Minibinder variants against a DUF2147 domain-containing protein

Target, a DUF2147 domain-containing protein: MRALITALALTASLASAQTPPVASPYAALAGEWSVDLRVALTDPAYSKAMVLNIGTDRAITGSFYDSEILAGRAGTAQGRQCVAFRTTDGQGMYHSSACLIDGKMVGQTWAEGRNFVLPWTATRK

Starting minibinder: NKKVTLEDFVFFIQLFFPFLDEQRENGFEISSEVFSELLQIYADLKDEYSVEEIKEIVLEYLKSR

This is the structural model for those sequences.
Amino acid sequence: MRALITALALTASLASAQTPPVASPYAALAGEWSVDLRVALTDPAYSKAMVLNIGTDRAITGSFYDSEILAGRAGTAQGRQCVAFRTTDGQGMYHSSACLIDGKMVGQTWAEGRNFVLPWTATRK
Amino acid sequence: NKKVTLEDFVFFIQLFFPFLDEQRENGFEISSEVFSELLQIYADLKDEYSVEEIKEIVLEYLKSR
């Protein structure tokens, strides 16, 4: 008598419940971001989009400053979630990375051809 | 108008920001709209004009505002 009641209860629970989607470990990094490109925070507002699509394999596609992300990867270490990726506009190679800190992306772009690093922050759109 | 690229923005920072700081100290207001227009002017003219020529054009634009 005990096995029949247990089997019915298990099948009814499985048949009627939706399994929650498995959360991507990088879902907090993905999406659309407004990148604040001001040199000083007192400068005139100037921002550009960063669009991050992140697969379960940690590969990143999307765009930054209207250029396609050529190679990108998400990663987690030391309790931080970060992205790194490359873009080009045909004139230079740009290397960007950022980590999620208190709901904002804190990062920088290395403009290799100009020997220049531009630190920036981004907020989710 | 030419598309403004990240390279244009980085060059504009490197070549024009000290000049723009001087103009702000001289009393010119540089709003977000004005800044975006100055960057567009640079992007449109960089292949035909020197940095110093473009600075003169930028100054005339600021005076006309």
């Amino acid at each position: 008598m005990r096995a029949l009641i247990t089997a019915l209860a298990l099948t009814a629970s499985l048949a009627s419940a939706q399994t929650p989607p498995v959360a991507s470990p990088y879902a907090a990094l993905a999406g659309e971001w407004s990148v604040d490109l001001r040199v000083a925070l007192t400068d005139p507002a100037y921002s550009k989009a960063m669009v991050l699509n992140i697969g379960t394999d940690r590969a990143i596609t999307g765009s930054f400053y209207d250029s396609e992300i050529l190679a990108g990867r998400a990663g987690t270490a030391q309790g931080r979630q970060c992205v790194a990726f490359r873009t080009t506009d045909g004139q230079g190679m740009y290397h960007s990375s950022a980590c999620l800190i208190d709901g904002k992306m804190v990062g920088q772009t290395w403009a290799e051809g100009r020997n220049f690093v531009l630190p920036w922050t981004a907020t989710r759109k | 108008n030419k598309k403004v690229t990240l390279e244009d923005f980085v060059f504009f920072i490197q070549l024009f920001f000290p000049f723009l700081d001087e103009q702000r100290e001289n009393g010119f207001e540089i709003s977000s709209e004005v800044f975006s227009e100055l960057l567009q002017i640079y992007a449109d003219l960089k292949d035909e004009y020197s940095v110093e020529e473009i600075k003169e054009i930028v100054l005339e634009y600021l005076k006309s505002r």

All structures and binding effects described here are computed predictions, and however plausible, none was measured.

The first variant carried L6D, and predicted affinity decreased sharply from that of the starting design. Leu6, in the binder's first helix, had rested against the target's Phe64, Tyr65 and Tyr94. With aspartate there, the complex could not be modelled reliably. Burying a carboxylate among these aromatic rings would probably cost it its water while giving up leucine's hydrophobic packing. The starting design remained the current lead.

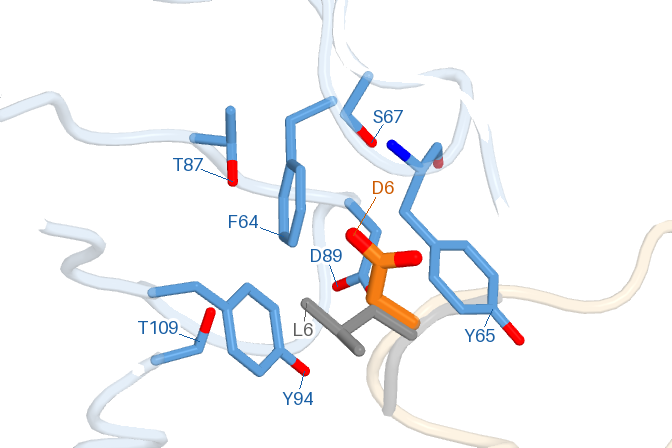
L6D laid onto the starting design's pose, with the old side chain in gray, the new one in orange and target residues, including Phe64, Tyr65 and Tyr94, in blue. The close-ups each come from a single predicted structure, whose polar contacts are dashed; the description keeps to bonds found in a majority of the models.

L39F, in the binder's second helix, was predicted to bind worse. Leu39 had lain against the target's Tyr46, and the phenylalanine variant gave no dependable binding geometry. Both side chains are hydrophobic, so the larger, more rigid ring may simply have fitted this spot less well.

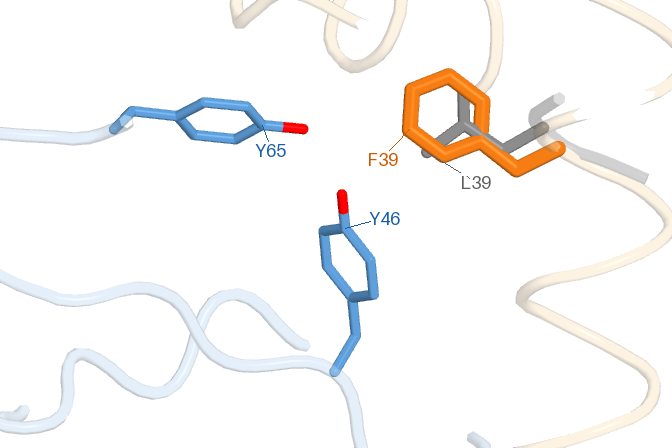
L39F beside the target's Tyr46 and Tyr65.

F35M, one turn earlier in the same helix, was expected to reduce affinity greatly. The binder's Phe35 had contacted the target's Pro44 and Tyr46, whereas the variant's placement on the target was uncertain. Aromatic rings stack well against proline and tyrosine, and a flexible methionine probably could not replace that flat surface.

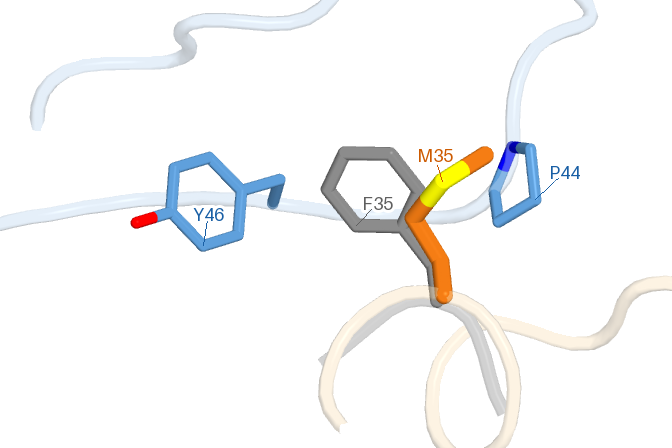
F35M with the target's Pro44 and Tyr46.

The binder loop mutation I30W left predicted affinity about the same. Isoleucine and tryptophan each only grazed the target's Pro44, so the extra bulk found nothing new to engage. A hydrogen bond from the binder's Lys3 to the backbone of the target's Asp66 disappeared without evident cost. Ile30 was retained.

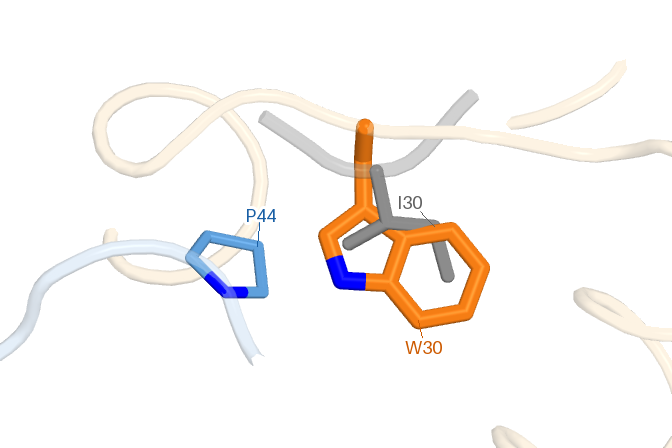
I30W near the target's Pro44.

With I13V, in the first helix, the binder was predicted to bind about as well as before. Ile13 had reached the target's Val39, Phe116 and Leu118, while valine, shorter by one carbon, reached only Val39. The other contacts apparently contributed little from this position. The mutation was not carried forward.

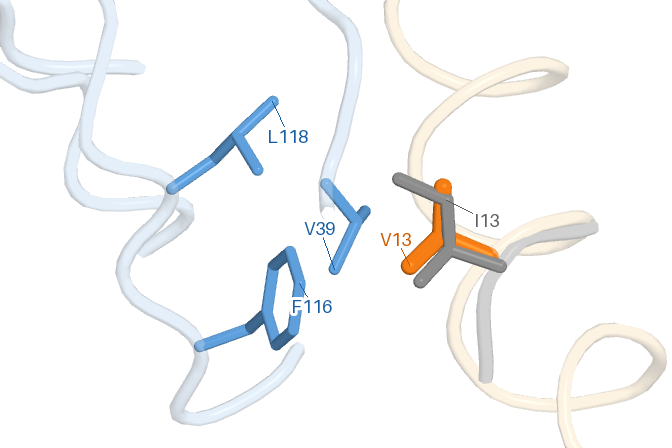
I13V with the target's Val39, Phe116 and Leu118.

Predicted affinity decreased with Q14Y. Gln14, in the binder's first helix, had hydrogen-bonded to both the backbone and the side chain of the target's Arg114, and had lain against that residue and Phe116. Tyrosine held no persistent contact. The binder's Val10 also lost touch with the target's Ala111 and Arg114, as did the binder's Leu6 with the target's Phe64, suggesting that the bulky ring disturbed how the helix sat.

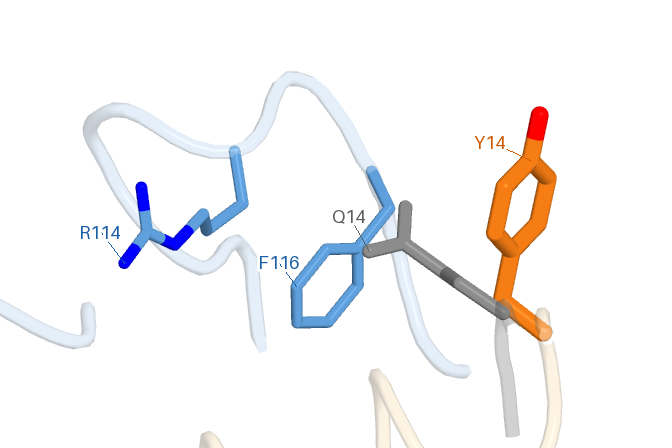
Q14Y beside the target's Arg114 and Phe116.

F17R, further along the first helix, was expected to enhance affinity. The binder's Phe17 had made a hydrophobic contact with the target's Val39. Arginine instead lay against Asp43, in a target loop, and formed a salt bridge with it. A long, positive side chain suits such an acidic neighbour, which probably explains the gain, although other contacts moved too: the binder's Leu6, for example, left the target's Phe64 and met Thr109. This variant became the current lead.

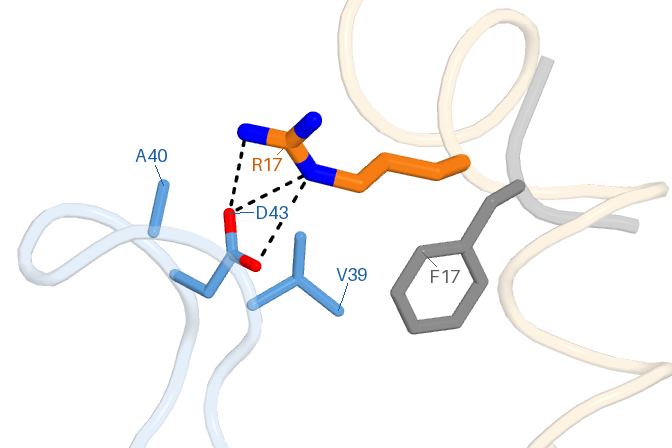
F17R with the target's Val39, Ala40 and Asp43.

R17D reversed the charge at that position, and the variant was predicted to bind far worse than the current lead. No trustworthy model of the complex emerged. Aspartate cannot keep the salt bridge to the target's Asp43 and would presumably repel it.

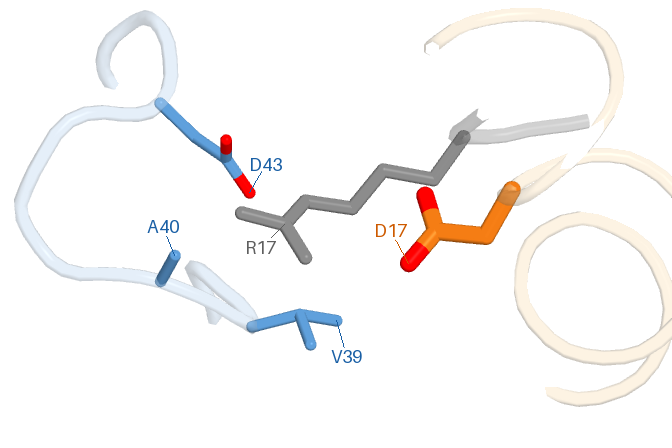
R17D with the target's Val39, Ala40 and Asp43.

S32V, in the second helix, brought a large decrease in predicted affinity. The binder's Ser32 had touched the target's Ala45 and hydrogen-bonded to its backbone. Valine kept the contact but had no hydroxyl for the bond, and the binder's Ile30 drew away from the target's Pro44. The hydrogen bond may have helped hold this side of the binder against the target loop, and valine's low preference for helices could have added to the cost.

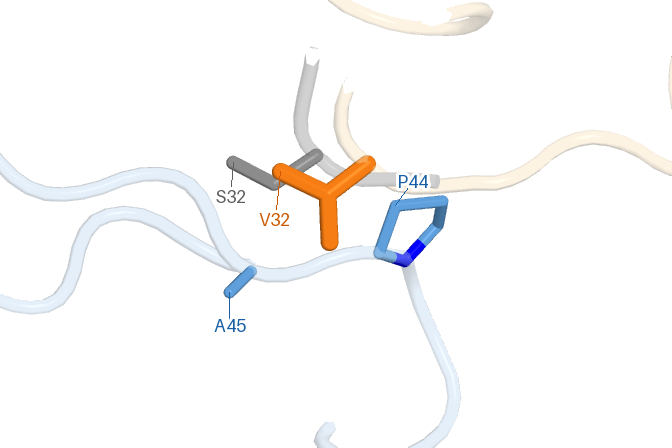
S32V beside the target's Pro44 and Ala45.

The R17Q variant was predicted to bind worse. Glutamine is polar but shorter than arginine and uncharged, and it made no lasting contact in place of the salt bridge to the target's Asp43. The loss was smaller than with aspartate. That order, positive ahead of neutral ahead of negative, supported charge pairing as the main role of the binder's Arg17, which stayed.

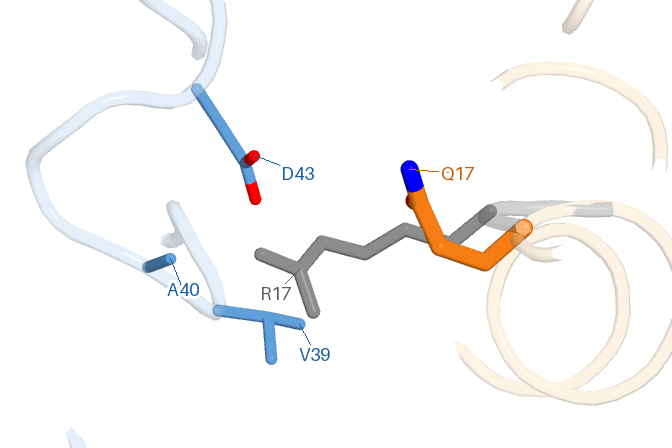
R17Q with the target's Val39, Ala40 and Asp43.

F9Y added a hydroxyl in the first helix, and predicted affinity increased. In the current lead, the binder's Phe9 had sat among the target's Leu37, Tyr46 and Leu118. Tyrosine stayed against Leu37 and Tyr46 and added hydrogen bonds to the target backbone at Leu37 and Val39. It seemed to satisfy polar groups at the edge of a hydrophobic site while preserving most of the ring's packing. The backbones of the binder's Val4 and Thr5 also gained hydrogen bonds to the target's Tyr65. This variant, carrying F9Y and F17R, became the current lead.

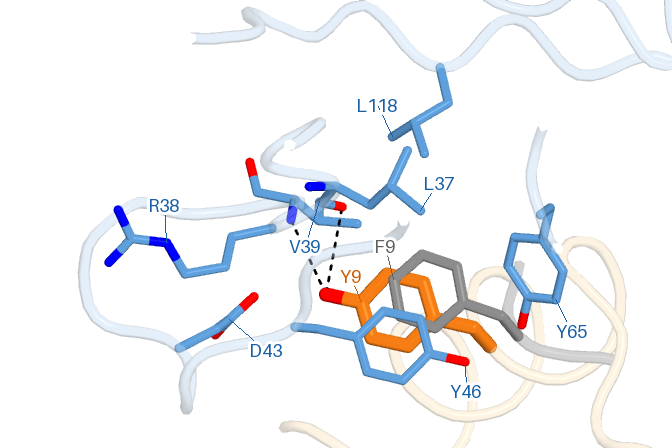
F9Y among target residues including Leu37, Val39, Tyr46 and Leu118.

The neighbouring mutation V10S was expected to reduce affinity. The binder's Val10 had covered Phe116 and Leu118 on a target strand, whereas serine touched only Phe116. Among other shifts, the binder's Tyr9 lost its hydrogen bond to the target's Val39. A small polar side chain was probably a poor match for this nonpolar surface.

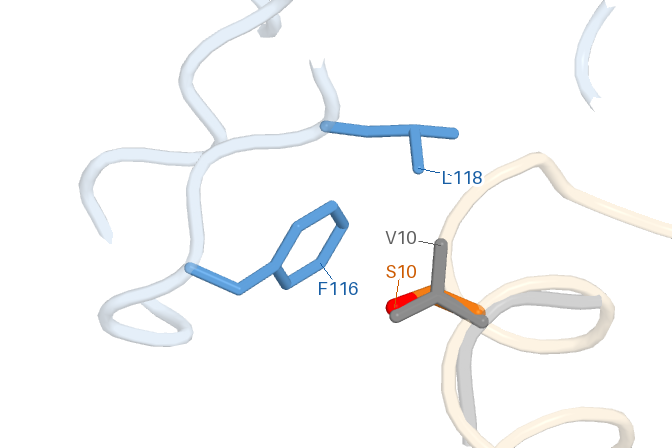
V10S with the target's Phe116 and Leu118.

I13V was tried again, now alongside Tyr9 and Arg17 in the binder, and predicted affinity was essentially unchanged. In this setting both isoleucine and valine contacted only the target's Val39. The binder's Tyr9 lost its hydrogen bond to the target's Leu37 and gained contact with Arg38, which suggested that this particular bond was dispensable. The current lead kept Ile13.

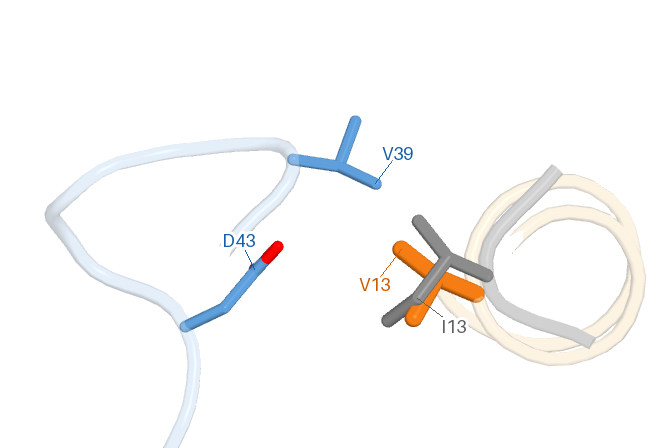
I13V near the target's Val39 and Asp43.

F11W, also in the first helix, was expected neither to enhance nor to reduce affinity appreciably. The binder's Phe11 had leaned on the target's Phe116, and tryptophan found no stable partner. That contact therefore appeared to be peripheral, and the mutation was not kept.

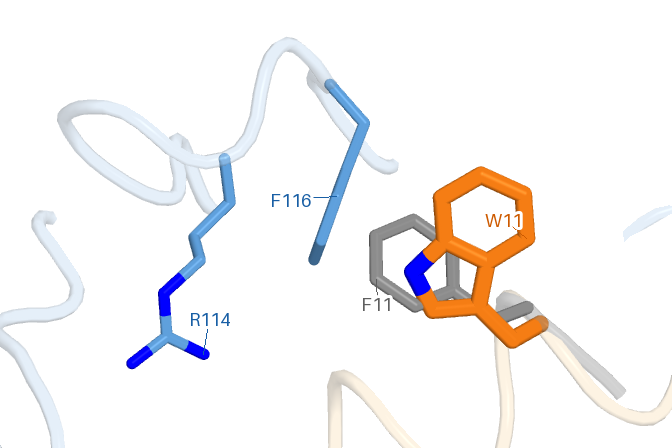
F11W beside the target's Arg114 and Phe116.

The variant with E7A, near the start of the first helix, was predicted to bind better. In the current lead, the binder's Glu7 had formed a salt bridge with the target's Arg114, touched Arg114 and Phe116, and hydrogen-bonded through its own backbone to the target's Tyr94. Alanine kept everything except the salt bridge, so the contacts alone did not explain the gain. Its strong preference for helices, or the lower cost of burying a methyl group than a carboxylate, may have been responsible. E7A joined F9Y and F17R in the current lead.

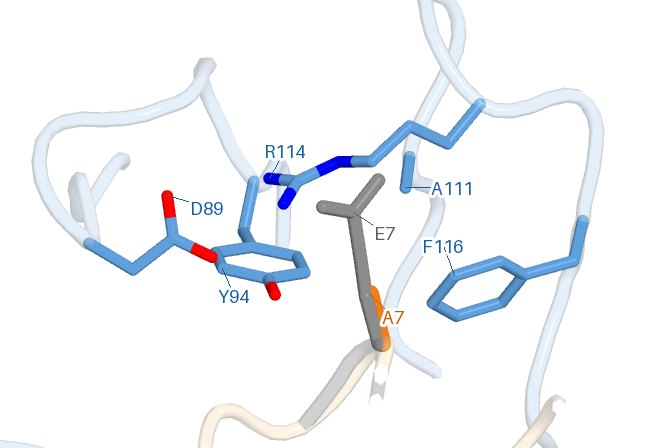
E7A among target residues including Asp89, Tyr94, Arg114 and Phe116.

V4I, in the loop before the first helix, made no clear difference to predicted affinity. With either residue, the binder's backbone hydrogen-bonded to the target's Tyr65. An interaction made by the main chain would have little to gain from an extra side-chain carbon, and Val4 stayed.

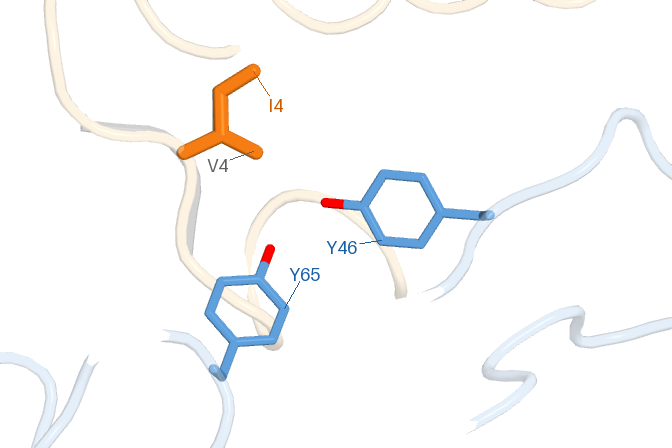
V4I near the target's Tyr46 and Tyr65.

With L6V, predicted affinity decreased. The binder's Leu6 had reached the target's Leu37, Tyr65, Tyr94 and Thr109. Valine kept the tyrosines and picked up Phe116 but lost Leu37 and Thr109, and the backbone bond from the binder's Val4 to the target's Tyr65 also went. The penalty was milder than aspartate's had been in the starting design, consistent with a site that needs hydrophobic character first and leucine's reach second.

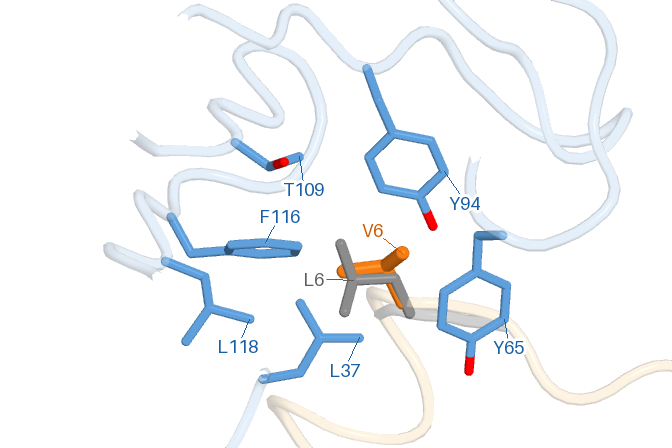
L6V among target residues including Leu37, Tyr65, Tyr94 and Thr109.

R24L, at the far end of the first helix, was predicted to bind about as well as the current lead. The binder's Arg24 had paired with the target's Asp43 in the starting design, but by now it only brushed the target's Pro44, and leucine made no consistent contact. With the binder's Arg17 supplying that salt bridge, the charge at position 24 was probably redundant. The mutation was not adopted.

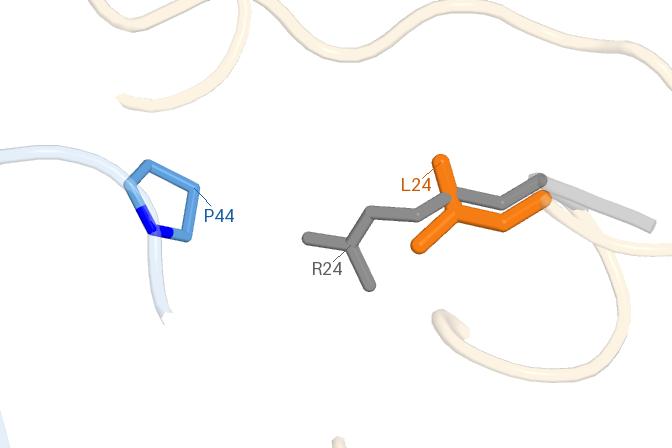
R24L near the target's Pro44.

A7G was expected to reduce affinity. Glycine kept the backbone hydrogen bond to the target's Tyr94 but lost alanine's contacts with the target's Arg114 and Phe116. The binder's Tyr9 also let go of the target's Val39, and the binder's Val4 lost its bond to the target's Tyr65. Alanine thus ranked above both a larger, charged residue and a smaller one, probably because its methyl group supplied packing and helix stability without burying a charge.

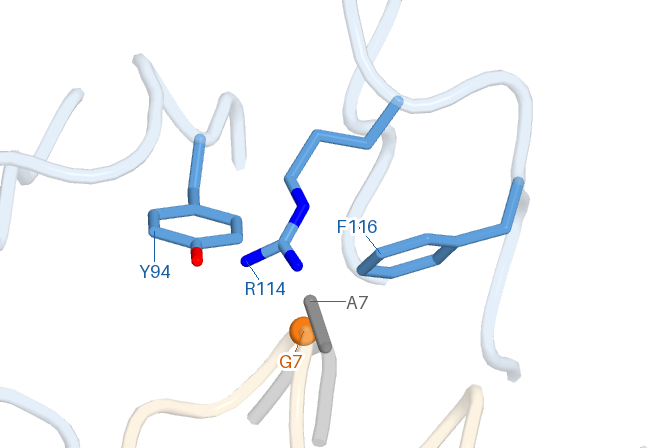
A7G with the target's Tyr94, Arg114 and Phe116.

The best design overall combined E7A, F9Y and F17R and was predicted to bind far better than the starting design, with a confidently modelled interface.

Final sequence: NKKVTLADYVFFIQLFRPFLDEQRENGFEISSEVFSELLQIYADLKDEYSVEEIKEIVLEYLKSR

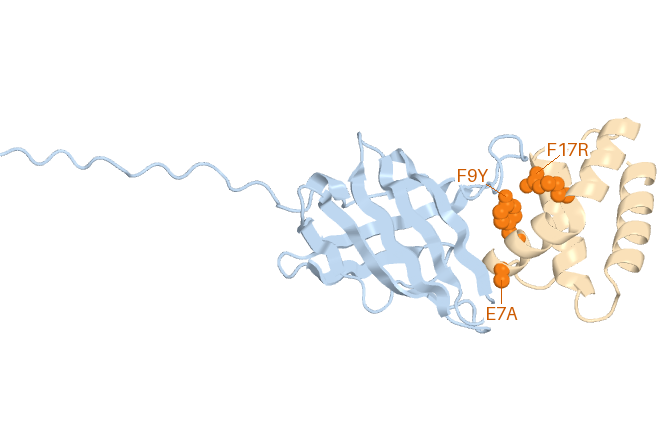
The whole final complex, with the target in pale blue, the binder in pale orange and the side chains changed by E7A, F9Y and F17R as orange spheres.

For this target, the predictions favored a first helix that laid well-fitted nonpolar side chains on the hydrophobic surface, with polar partners at its edges. That meant leucine at binder position 6 against the target's Leu37, Tyr65, Tyr94 and Thr109, alanine at 7 against the target's Arg114 and Phe116, and valine at 10 over the target's Phe116 and Leu118. Tyrosine at 9 combined ring packing with a hydrogen bond to the backbone of the target's Val39, and arginine at 17 paired with the target's Asp43. On the binder's second helix, Phe35 and Leu39 were favored against the target's Pro44 and Tyr46. The predictions also favored keeping the binder's Gln14 and Ser32, although their hydrogen bonds were seen in earlier models and were not among the final contacts.

Binder positions 4, 11, 13, 24 and 30 tolerated the replacements tried, without predicted gain. The predictions disfavored aspartate at 6 or 17, a neutral residue at 17, a shorter side chain at 6, glutamate or glycine at 7, serine at 10, aromatic rings at 14 or 39, and losing the hydroxyl at 32 or the ring at 35.